Substitutions in a minibinder against a Mesorhabditis trafficking protein

The surface covered by the binder was a mostly helical patch, bordered by loops, on trafficking protein particle complex subunit 2-like protein from Mesorhabditis. All structures and binding effects described here were computed, and none was measured in a laboratory.

Target sequence: MINPGNGALCISIVGKENARLWSGLSDDASRVVCEVELFAHVSLDIVDERATKATENYLGQVYSDHLYKCFAYVSSTGVKFVLVTDSKSQGLRDSEMRAIFKKLHHAYCNAISNPFYVVGQPIKSKHLTEAAKQIFAQ

Starting minibinder, 79 residues: SRLRRERARLIREVRRRLRRLQRNRLATRSERRVLRRVQREANAIARNPGADLAEAIRPLRAMYLFLRHLERRLRRRAQ

The first variant changed R to M at position 37, in the binder's second helix. The starting design could not be placed reliably on the target, so the arginine had no contacts to assign. In our computational screen, the substitution was predicted to strengthen binding greatly, and it was kept. M37 rested against target L38. A flexible, nonpolar methionine probably suited this leucine better than a charged side chain did.

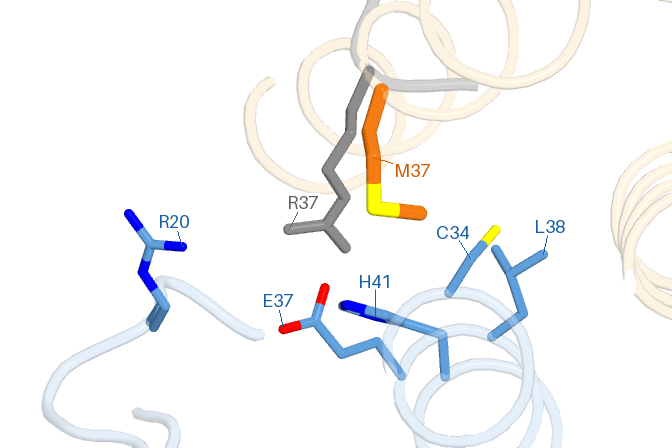
R to M at position 37 near target R20, C34, E37, L38 and H41, with the old side chain gray, the new one orange and target residues blue. In every panel, a dashed line is a polar contact in that particular model; the text goes by what most predictions agree on, which may be fewer bonds.

Each later variant was built on the best design so far. The second changed E to H at position 41, where the glutamate, on the second helix, lay against target C34. With this substitution, the binder was expected to bind far less tightly, and E41 stayed. The variant had no dependable placement, so contacts could not explain the loss. The rigid histidine ring may have fitted poorly beside the cysteine.

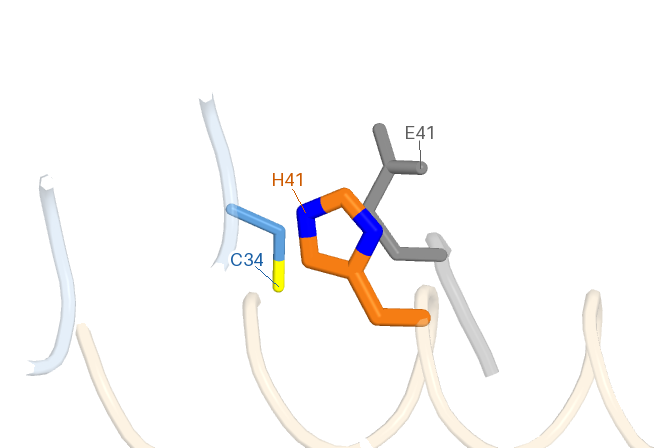
E to H at position 41, beside target C34.

In the third helix, binder R58 lay against target E35 and formed a salt bridge with it. On acquiring R to W at position 58, the binder was predicted to form a much less stable complex, and the change was dropped. No trustworthy bound arrangement emerged. Tryptophan offered bulk but no positive charge, so losing the salt bridge was a likely cause.

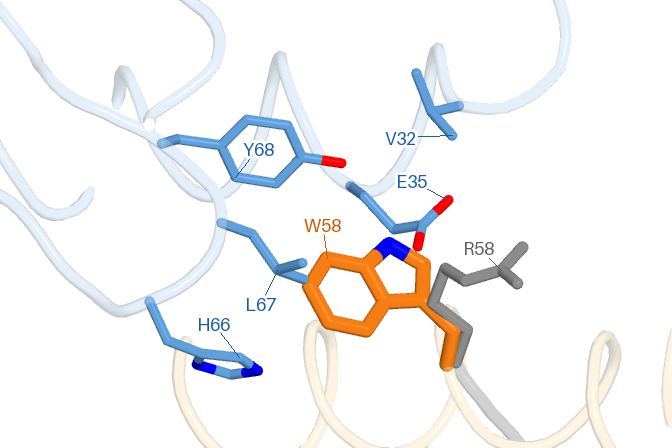
R to W at position 58, laid onto the earlier design's pose, with target V32, E35, H66, L67 and Y68.

Next came T to I at position 28, a binder loop residue that only grazed target E17. The computed result was a gain over the best design so far, and I28 was carried forward. The isoleucine settled against E17, plausibly because its larger hydrocarbon surface reached the glutamate's methylene groups. Elsewhere, binder S30 moved its hydrogen bond from the backbone of target N18 to that of E17, and binder H69 met target D45. Binder R73 traded a hydrogen bond to the backbone of target H41 for a salt bridge with target D48. These shifts may also have contributed.

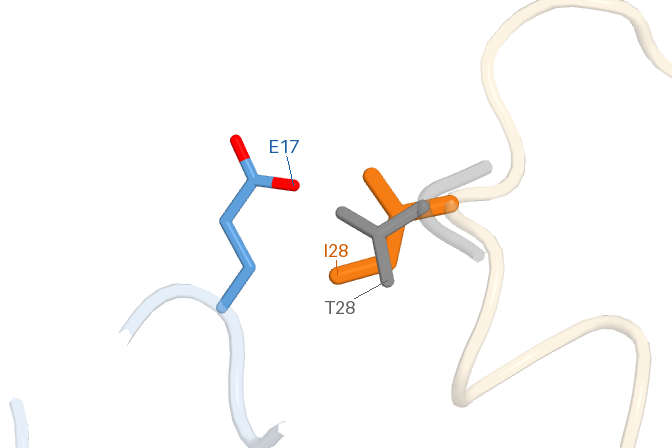
T to I at position 28, beside target E17.

One variant combined R to E at position 33 with F to Y at position 66. R33, in the second helix, had no lasting target contact, while F66, in the third, touched target L38. The pair was predicted to strengthen binding, and both were kept. E33 found no regular partner either, but Y66 spanned target L38, H41 and V42. Tyrosine's hydroxyl-tipped ring may have suited this partly polar patch, although neither substitution was tried alone and the credit could not be divided.

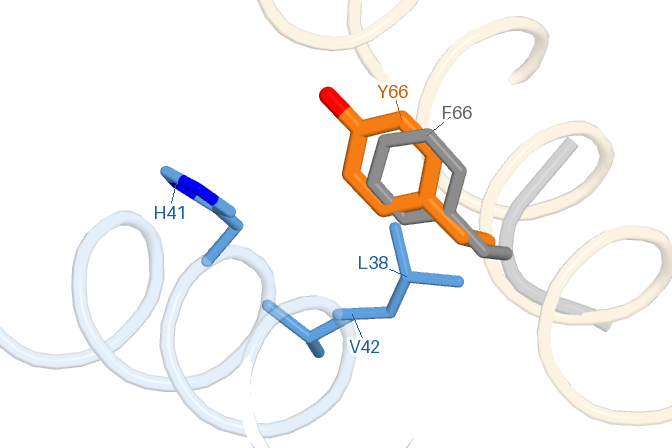
F to Y at position 66, with target L38, H41 and V42.

Further along the third helix, binder H69 touched target V42 and D45 and hydrogen bonded to the latter. With H to R at position 69, the binder was expected to bind less tightly, so histidine remained. Arginine retained only the V42 contact. Although binder E31 no longer sat near the like charge of target D45, losing the histidine's grip on that aspartate apparently mattered more. A positive side chain near an acid did not guarantee a salt bridge.

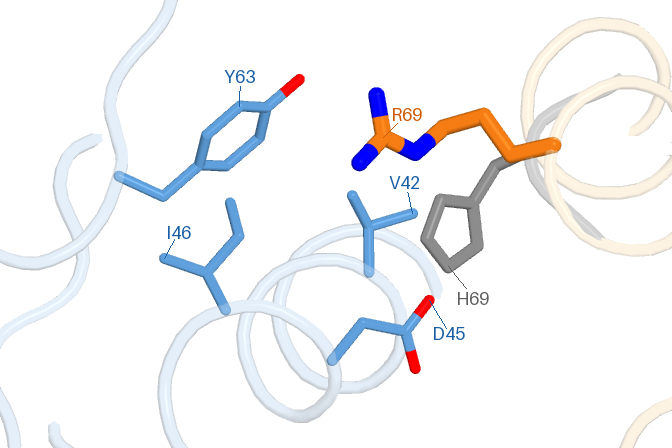
H to R at position 69, with target V42, D45, I46 and Y63.

Two third-helix substitutions came together, E to K at position 55 and A to P at position 62. E55 had no consistent partner, and A62 sat against target E35. With both in place, the modelled complex was far less stable, and neither was kept. K55 stayed unengaged, and P62 only brushed target E35 and L38. Binder R58 lost a hydrogen bond to the backbone of target R31, and binder P59 lost contact with target E35. Proline, lacking a backbone amide hydrogen, may have distorted the helix, but its effect was not isolated.

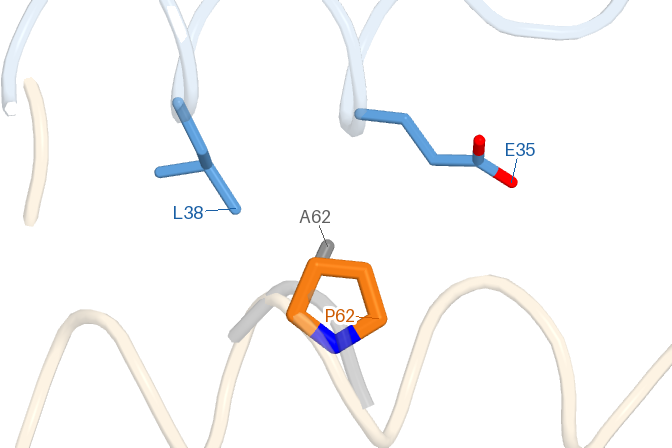
A to P at position 62, with target E35 and L38.

Binding was then examined for E to N at position 41, replacing the glutamate against target C34. The prediction was rough parity with the best design so far, and E41 was retained. Asparagine preserved the C34 contact, although binder Y66 lost touch with target H41. This suggested that the position did not require a negative charge.

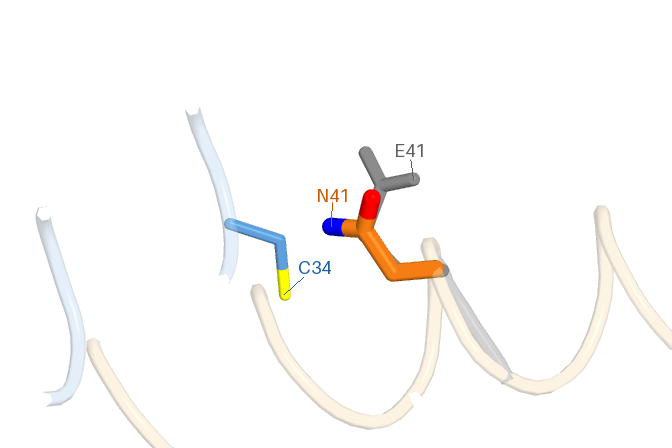
E to N at position 41, beside target C34.

Another variant changed R to A at position 36, a second-helix residue without a persistent target contact. This was predicted to leave binding about unchanged and was not adopted. Alanine did not engage the target either, so trimming the side chain probably cost the interface little.

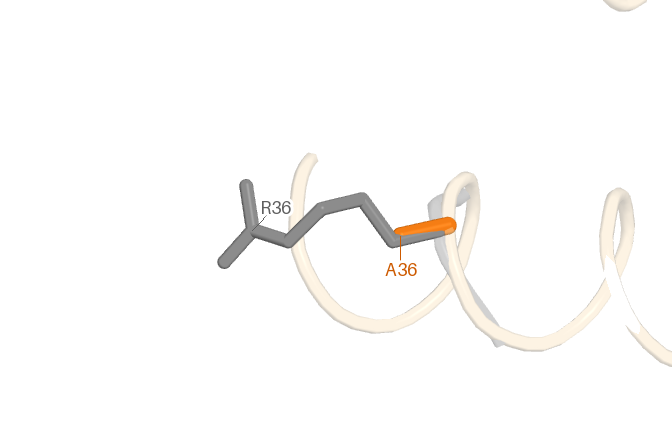
R to A at position 36, with no target residue close enough to draw.

The substitution E to A at position 55 removed a third-helix charge that had no regular partner on the target. The binder was expected to bind about as tightly, and E55 stayed. A55 made no lasting contact, and binder R58 lost its hydrogen bond to the backbone of target R31. Both the glutamate and that bond therefore seemed dispensable.

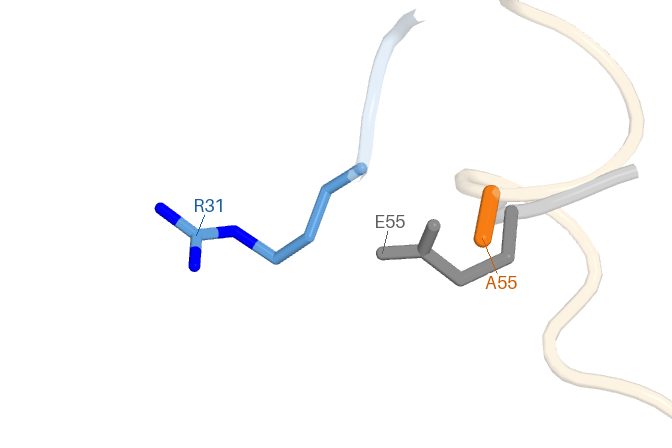
E to A at position 55, with target R31.

Binder Y66 lay across target L38, H41 and V42. Given Y to M at position 66, the complex was predicted to be much less stable, and tyrosine was kept. The variant could not be positioned with any certainty. A thin, flexible chain probably could not replace the broad face of an aromatic ring.

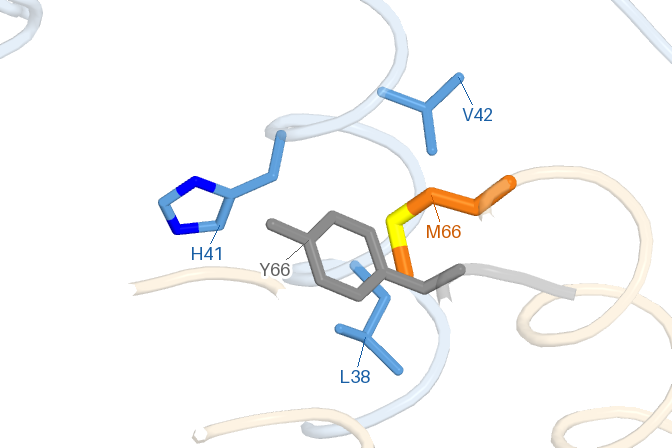
Y to M at position 66, with target L38, H41 and V42.

The next substitution, R to D at position 58, replaced the arginine that paired with target E35 and reached the backbone of target R31. The computed result was a large loss relative to the best design so far, which kept R58. No reliable placement was found. The short, negative aspartate would have removed the salt bridge and may have repelled E35.

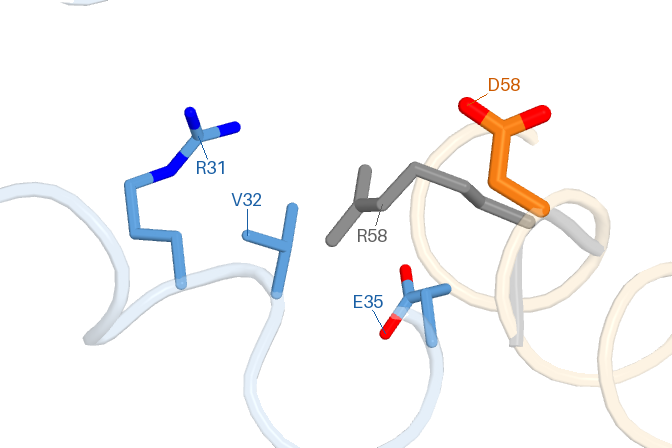
R to D at position 58, laid onto the earlier design's pose, with target R31, V32 and E35.

The glutamate against target C34 was also replaced through E to M at position 41. This was predicted to weaken binding greatly and was discarded. Methionine still touched C34, but binder P59 lost its contact with target E35, and binder R73 its salt bridge with target D48. Taken with histidine and asparagine, this suggested that larger side chains here disturbed the seating of the binder.

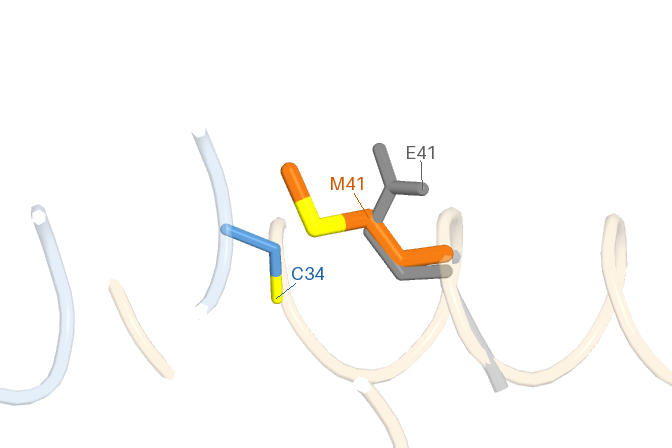
E to M at position 41, beside target C34.

Binder M63, in the third helix, nestled against target C34 and L38. With M to K at position 63, the binder was expected to bind far less tightly, and methionine remained. The variant yielded no credible bound arrangement, probably because burying a charge against these nonpolar residues was costly.

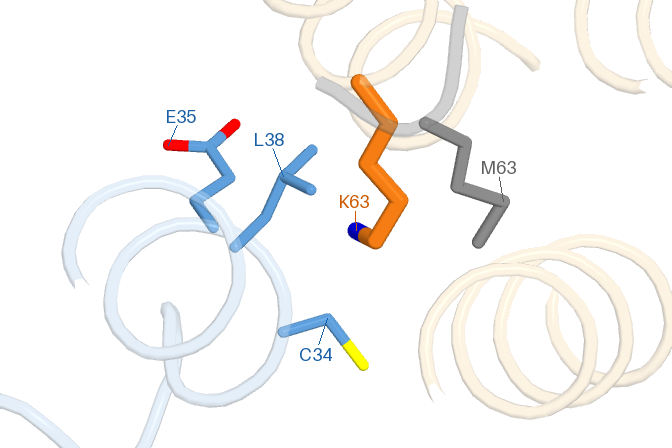
M to K at position 63, with target C34, E35 and L38.

The substitution R to H at position 58 again altered the partner of target E35 and R31. The modelled complex was much less stable, and arginine was retained. Histidine touched E35 but made neither the salt bridge nor the backbone hydrogen bond, and binder R73 lost its pairing with target D48. Like tryptophan and aspartate, it apparently lacked the needed combination of reach and positive charge.

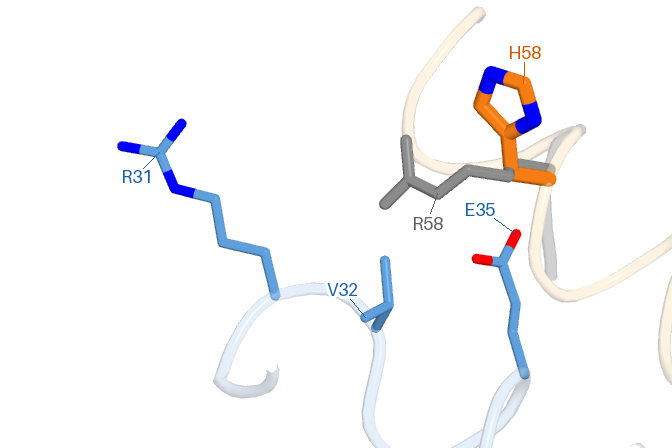
R to H at position 58, with target R31, V32 and E35.

Binding was also examined for L to Y at position 26 together with E to N at position 41. L26, in a binder loop, had no sustained contact, while E41 touched target C34. The prediction was near parity with the best design so far, and neither was adopted. Y26 gained no steady partner and N41 kept the C34 contact. Since asparagine alone had been about neutral, the tyrosine probably mattered little.

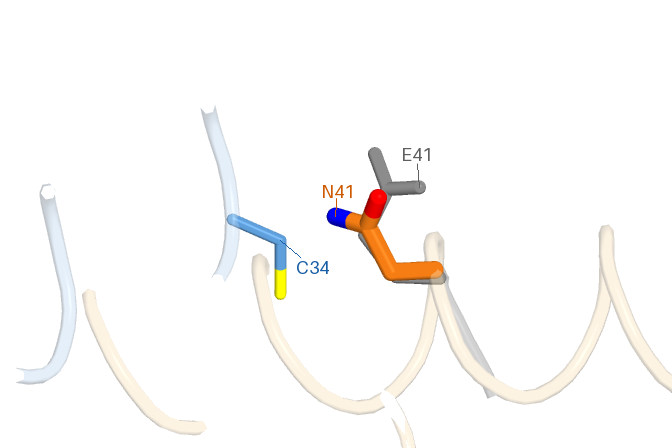
E to N at position 41 in the double variant, beside target C34.

The best design overall carried I28, E33, M37 and Y66. It had a confidently modelled interface and was predicted to bind far better than the start.

Final sequence: SRLRRERARLIREVRRRLRRLQRNRLAIRSEREVLRMVQREANAIARNPGADLAEAIRPLRAMYLYLRHLERRLRRRAQ

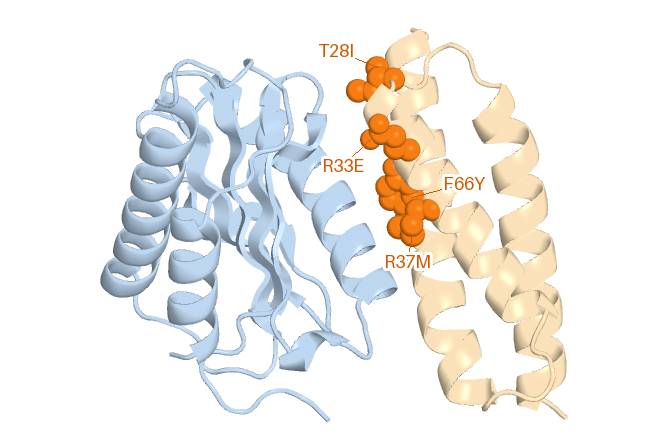
The whole final complex, with the target pale blue, the binder pale orange and side chains that differ from the start as orange spheres.

The predictions favored a nonpolar center on the binder, with M37 and M63 against target L38, and an aromatic ring at position 66 across target L38, H41 and V42. Around it, they favored isoleucine at position 28 against target E17, glutamate or asparagine at 41 beside target C34, a long, positive arginine at 58 for target E35, and a hydrogen-bonding histidine at 69 for target D45. Binder R73 formed salt bridges with target D45 and D48, and binder R76 with target E49, although neither arginine was varied. The predictions argued against positive charges at binder positions 37 and 63, larger side chains at 41, replacing R58, removing the ring at 66, arginine at 69 and, less certainly, proline at 62.